Engineer: The target is a YlxP-like protein: MATTLGLLHLEFRIAGASSLKDKRRSVKSFKDRLAARRNVSVAEVEAQDDHRRAVVAVAMVGSDRRYVEGALQQIVNEAVAYRDMVLVEHELEWL

The starting minibinder is: LTPKQRRRRKFRRKKQVIRQAFAEFENMLVMNFIYDVRSGETGLTPEQLLQQLLDQLADVGRLEREQLERFDAQAAAADAAAGNDD

Here is the predicted structure of the unmutated complex.
């Protein structure tokens, strides 16, 4: 049984944010929705000082790579559908 | 924050995300073990289930150490590439 770490990078543009407070609210809302999922860890990792961008990392460790990939793909789909921020790039890295 | 400070925060935050993911997975392994012992659904003895858990935790610990060392090396490489700022 092989333990796998998937690290998903999500880059967002936040065109409607006029301040860091507006951005932080949008990013927090997205992170809180993901935190309802078991077995994922989520944090903003870049662009913390830029109200127009957010880079969020989602990590999941699992024993089945297909399950981890499927779960992280569902998160990509949620990010695409999230109205407060526009997903402009995503990358799944296997570690 | 300076560019160097932002770079260090980025790597620190990534390491935190990774540590948290491993901690959550380890917790799930323990909870699955408890469930399997109580339910008997696997057909394995409690001793067999414990050995399975110990093997899984050892494997997970090895992977975590490897990944955290990888990110430390990346941070050091990024500092070297940026030169002697700050």
């Amino acid at each position: 049984m092989a333990t796998t770490l998937g690290l998903l990078h999500l880059e967002f543009r936040i065109a409607g944010a006029s301040s860091l407070k507006d951005k932080r609210r949008s990013v927090k809302s997205f992170k809180d929705r993901l935190a309802a999922r078991r077995n994922v860890s989520v944090a903003e990792v870049e662009a913390q000082d830029d109200h127009r961008r957010a880079v969020v990392a989602v990590a999941m460790v699992g024993s089945d790579r297909r399950y981890v990939e499927g779960a992280l793909q569902q998160i990509v789909n949620e990010a695409v559908a999230y109205r407060d921020m526009v997903l402009v790039e995503h990358e799944l890295e296997w570690l | 924050l300076t560019p160097k400070q932002r770079r260090r925060r980025k790597f620190r935050r990534k390491k935190q995300v990774i540590r948290q993911a491993f901690a959550e997975f380890e917790n799930m392994l323990v909870m699955n073990f408890i469930y399997d012992v109580r339910s008997g659904e696997t057909g394995l003895t409690p001793e067999q289930l414990l050995q399975q858990l110990l093997d899984q935790l050892a494997d997970v610990g090895r992977l975590e150490r490897e990944q955290l060392e990888r990110f430390d090396a990346q941070a050091a490489a990024a500092d070297a590439a940026a030169g002697n700022d700050d």

Analyst: All structures and effects on binding here are a model's predictions, not measurements.

Engineer: The first design combines R13L and F71V. Binder R13 rests against target V45, while F71 grazes target L7 and L95. Would it outcompete the start?

Analyst: Yes, by a wide predicted margin, so both replacements carry forward. L13 still meets V45, and V71 has no stable contact. Binder K14 shifts from target H9 and V45 to L7 and a salt bridge with E93. Leucine probably suits the nonpolar V45 better, though neither replacement is tested alone.

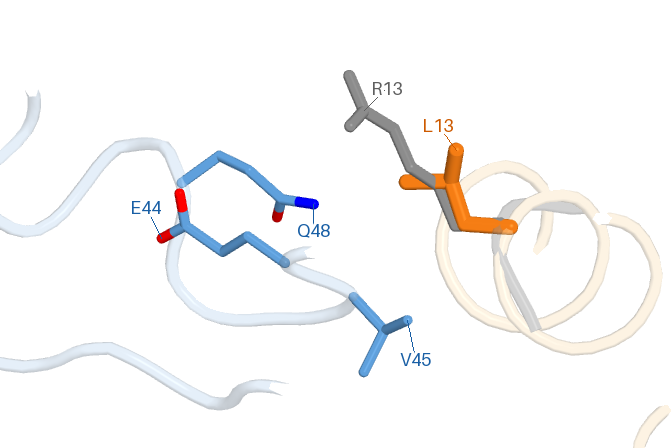
R13L near target E44, V45 and Q48, with the old side chain gray, the new one orange and target residues blue. Here and below, any dashes link polar atoms that lie close in one sampled model; only those that persist from model to model count as bonds in the text.

Engineer: Binder Q20 lies against target S41, and A21 against target A59. Could Q20N with A21H weaken the interaction?

Analyst: Yes, the prediction is much weaker binding, with no reliable placement of the binder. Histidine may be too bulky beside A59, but the shorter asparagine could also contribute.

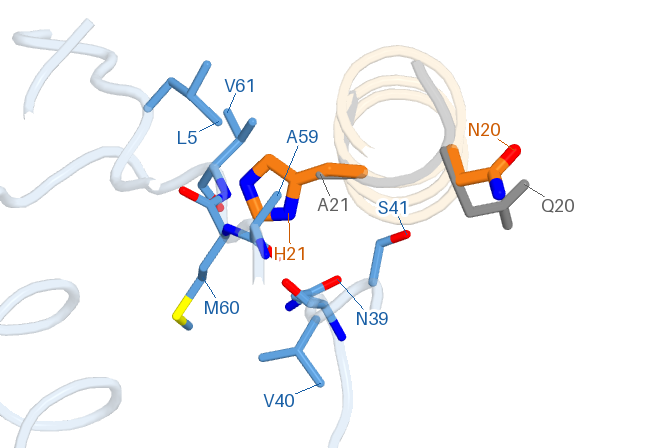
A21H and Q20N overlaid on the earlier pose, near target S41 and A59.

Engineer: Binder F25 covers target T3, V61 and G62. Is complex formation favoured or disfavoured by F25V?

Analyst: Strongly disfavoured in the model, leaving no trustworthy contacts to read. Valine is still hydrophobic, but perhaps too short to reach across this patch.

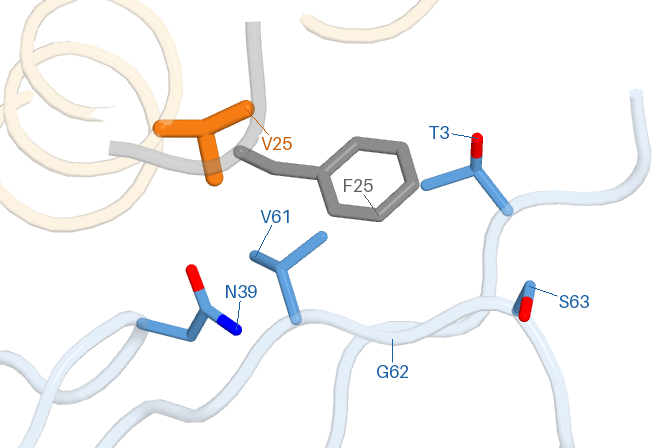
F25V beside target T3, V61 and G62.

Engineer: Binder I18 sits against target L5. Would dropping I18T from the panel mean missing a better binder?

Analyst: No, predicted binding declines sharply. T18 only brushes target L5 and L95, and binder L63 loses target T4. A smaller, more polar side chain probably covers L5 poorly.

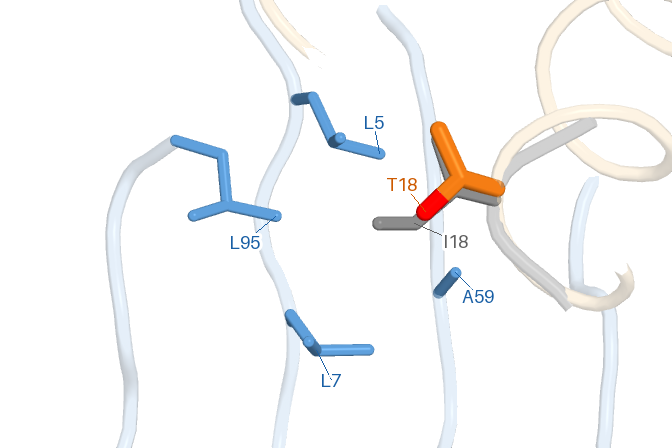
I18T near target L5, L7 and L95.

Engineer: Next come A21F and L63S. Binder A21 touches target A59, and L63, on the second helix, touches target T3 and T4. Would this outcompete the best design so far?

Analyst: No, it is expected to lose badly, and its pose is uncertain. Crowding at position 21 is again plausible, as is lost packing at 63.

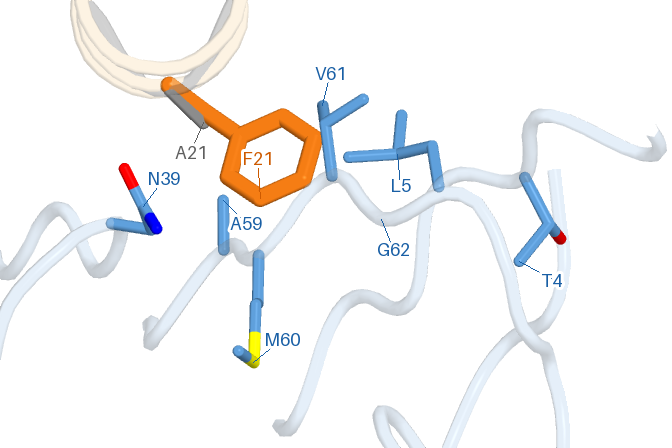
A21F superimposed on the earlier pose, near target A59, M60 and V61.

Engineer: Binder Q67 contacts target L5 and L95 and hydrogen-bonds to the L95 backbone. Could Q67A weaken the interaction?

Analyst: Unlikely; it is predicted to strengthen it, and Q67A is kept. A67 loses the hydrogen bond and only skims both leucines, so the contacts don't explain the gain. Alanine may stabilise the helix or avoid the cost of burying a polar amide.

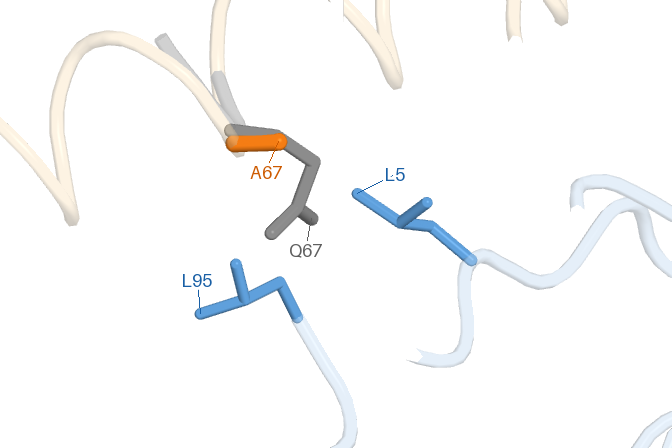
Q67A beside target L5 and L95.

Engineer: Back to binder F25, over target T3, V61 and G62. Does F25R favour or disfavour the complex?

Analyst: Neither, in the prediction, so F25 stays. R25 retains V61 and G62 but not T3, and binder V17 loses target A59. Arginine's long hydrocarbon stem may stand in for the ring in a way valine cannot.

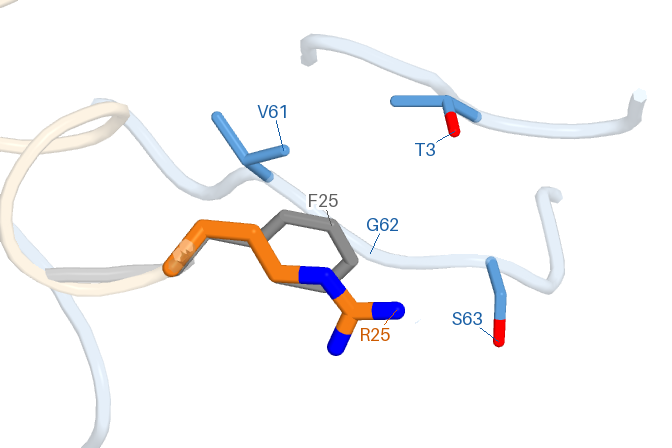
F25R near target T3, V61 and G62.

Engineer: Binder V60 grazes target T3, and Q74 hydrogen-bonds to target E93. If I skip V60L with Q74N, do I miss a better binder?

Analyst: No, modelled binding falls steeply, and no dependable pose emerges. Asparagine may fall short of E93, or leucine may crowd T3.

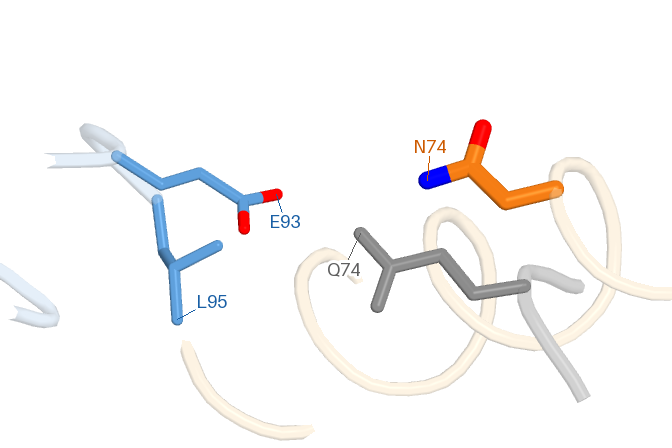
Q74N near target E93 and L95.

Engineer: Binder R70 leans on target L95 and hydrogen-bonds to its backbone. Would R70K outcompete the best design so far?

Analyst: Plausibly not; they are predicted to be evenly matched, and R70 remains. Lysine makes both contacts, presumably because it is also a long hydrogen-bond donor.

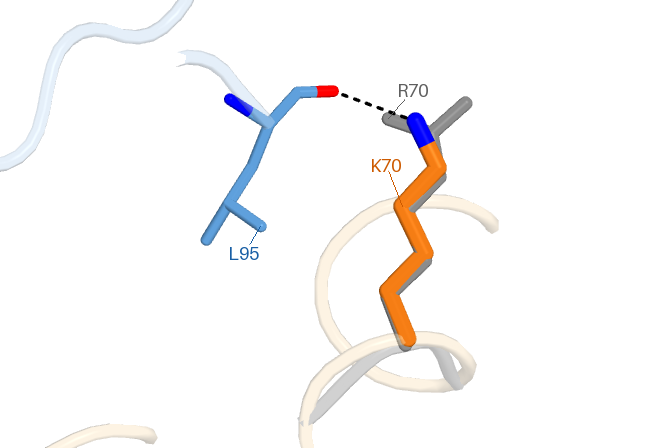
R70K beside target L95.

Engineer: Consider V17L, A21M and A67W together. Binder V17 touches target S41, V42 and A43 as well as A59, with a backbone hydrogen bond to S41. A21 also meets A59, and A67 skims target L5 and L95. Could these weaken the interaction?

Analyst: Yes, severely, according to the model, which cannot place the binder with confidence. All three add bulk and may hold the helices off the target's strands, but no single one can be blamed.

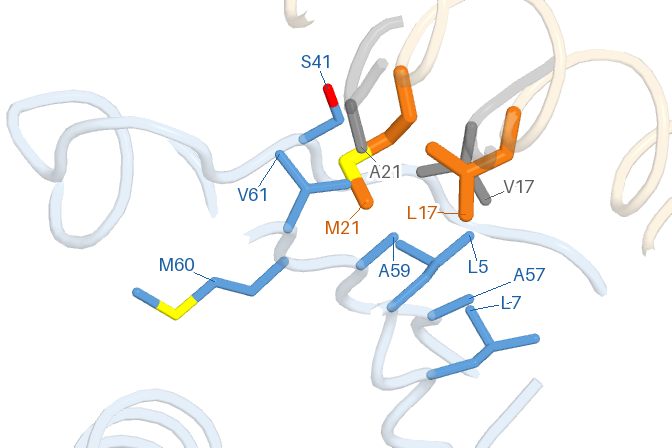
V17L and A21M near target S41, A59 and V61.

Engineer: Binder K14 touches target L7 and pairs with E93, while I18 covers target L5. Is complex formation favoured by K14Q with I18E?

Analyst: It is computed to be heavily disfavoured, with the pose unresolved. The pair removes a salt-bridging charge and puts an acid by a hydrophobic patch, and either could be costly.

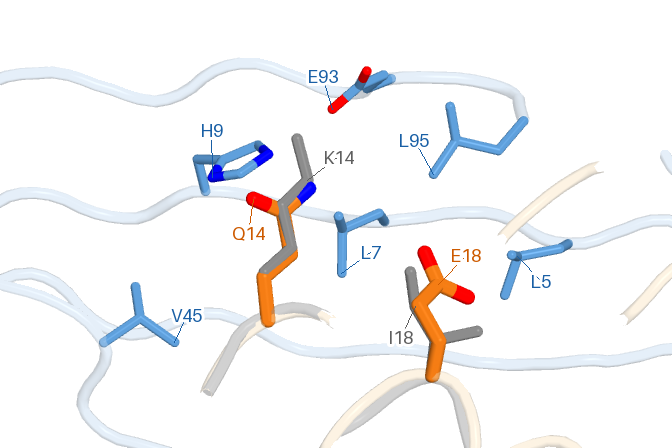
I18E and K14Q overlaid on the earlier pose, near target L5, L7 and E93.

Engineer: F25D replaces the binder ring lying on target T3, V61 and G62. Would leaving it out cost me a better binder?

Analyst: No, expected binding is far poorer, and the new contacts are uncertain. Since arginine is tolerated, charge as such seems an incomplete explanation. Aspartate, like valine, probably lacks reach, and its carboxylate is hard to bury.

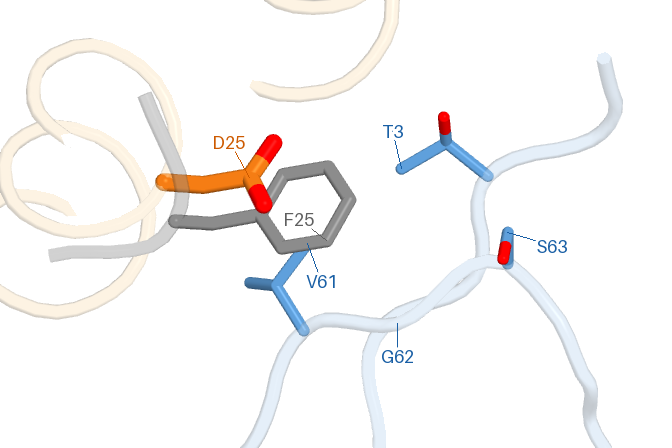
F25D beside target T3, V61 and G62.

Engineer: Now E24N, F25Y and L63A. Binder E24 has no lasting contact, F25 covers that same patch, and L63 touches target T3. Would this outcompete the best design so far?

Analyst: Yes, it is predicted to, and all three carry forward. N24 brushes target N39 and V40, Y25 lies on V61 and G62, and A63 still meets T3. Binder D59 gains hydrogen bonds to T3 and its backbone, while V17 loses target A59. Tyrosine preserves the ring, and the smaller A63 may let D59 approach, but the credit cannot be divided.

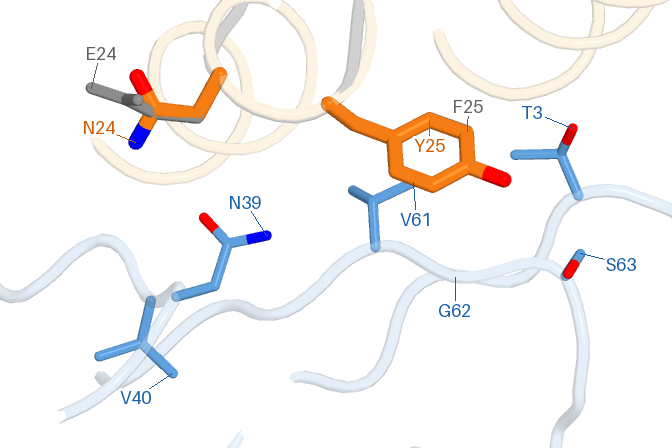
F25Y and E24N near target N39, V40, V61 and G62.

Engineer: Binder M31 and E64 make no consistent contact, and V60 grazes target T3. Could M31R, V60A and E64Q weaken the interaction?

Analyst: Unlikely; predicted binding stays similar, and none is adopted. A60 still grazes T3, while R31 and Q64 find no regular partner, suggesting that these changes are peripheral.

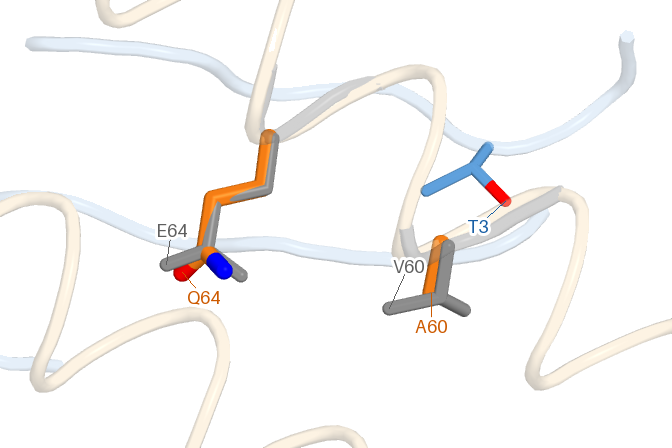
V60A and E64Q with target T3.

Engineer: Binder R65 has no stable partner, while R70 holds target L95. Do R65D and R70E favour or disfavour the complex?

Analyst: Neither, as modelled, so both arginines stay. D65 has no stable partner either, and E70 rests on L95 without the backbone hydrogen bond. That bond and the positive charge therefore look dispensable.

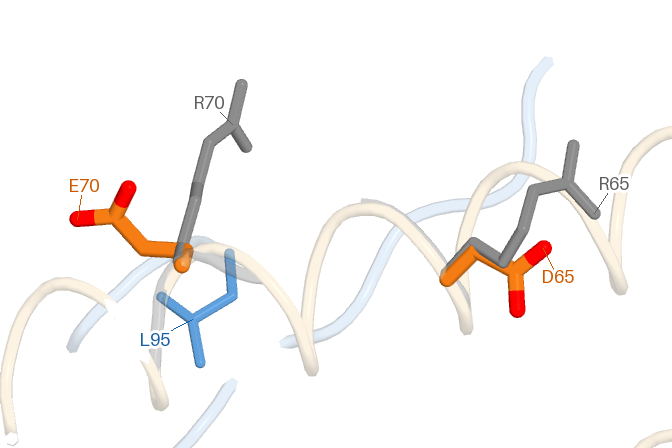
R70E and R65D with target L95.

Engineer: Binder Q48 makes no sustained contact, and V60 lightly touches target T3. Would dropping Q48E with V60A mean missing a better binder?

Analyst: No, it is predicted to bind about the same, so neither is kept. The contacts are essentially unchanged, probably because both positions contribute little.

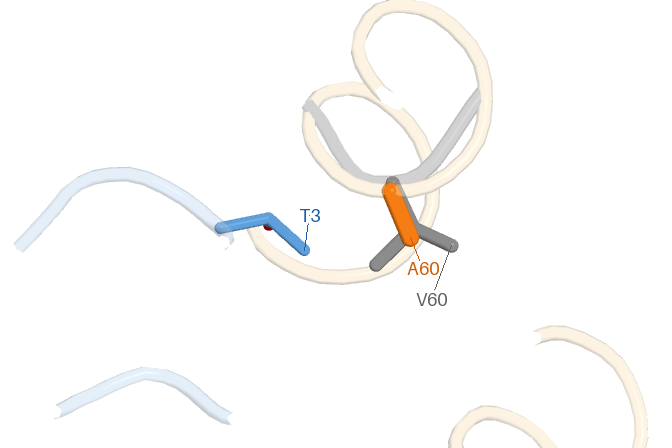
V60A beside target T3.

Engineer: Which design is best overall?

Analyst: The one carrying R13L, E24N, F25Y, L63A, Q67A and F71V. It has a confidently modelled interface and is predicted to bind far better than the start: LTPKQRRRRKFRLKKQVIRQAFANYENMLVMNFIYDVRSGETGLTPEQLLQQLLDQLADVGRAEREALERVDAQAAAADAAAGNDD

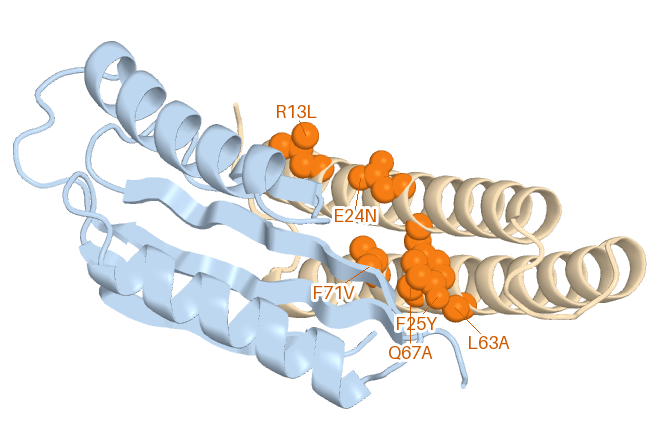
The final complex, with the target pale blue, the binder pale orange and side chains that differ from the start as orange spheres.

Engineer: What does this target want from a binder?

Analyst: The predictions favour close, largely nonpolar packing against its strands. On the binder's first helix, L13 meets target V45, V17 meets S41 to A43, and I18 and F22 cover L5. Position 25 appears to need a ring or a long side chain over target V61 and G62. Around this core, binder R9, K10 and K14 form salt bridges with target D49, E46 and E93, respectively.

On the second helix, alanine is favoured at 67 and accommodated at 63. Binder D59 and Q74 hydrogen-bond to target T3 and E93, and position 70 tolerates either charge.

The predictions argue against threonine at 18 and against short side chains at 25. Enlarging A21 also looks risky, as do adding bulk at 17, 60 or 67, putting an acid at 18, neutralising K14 and shortening Q74, although those warnings come only from combined replacements.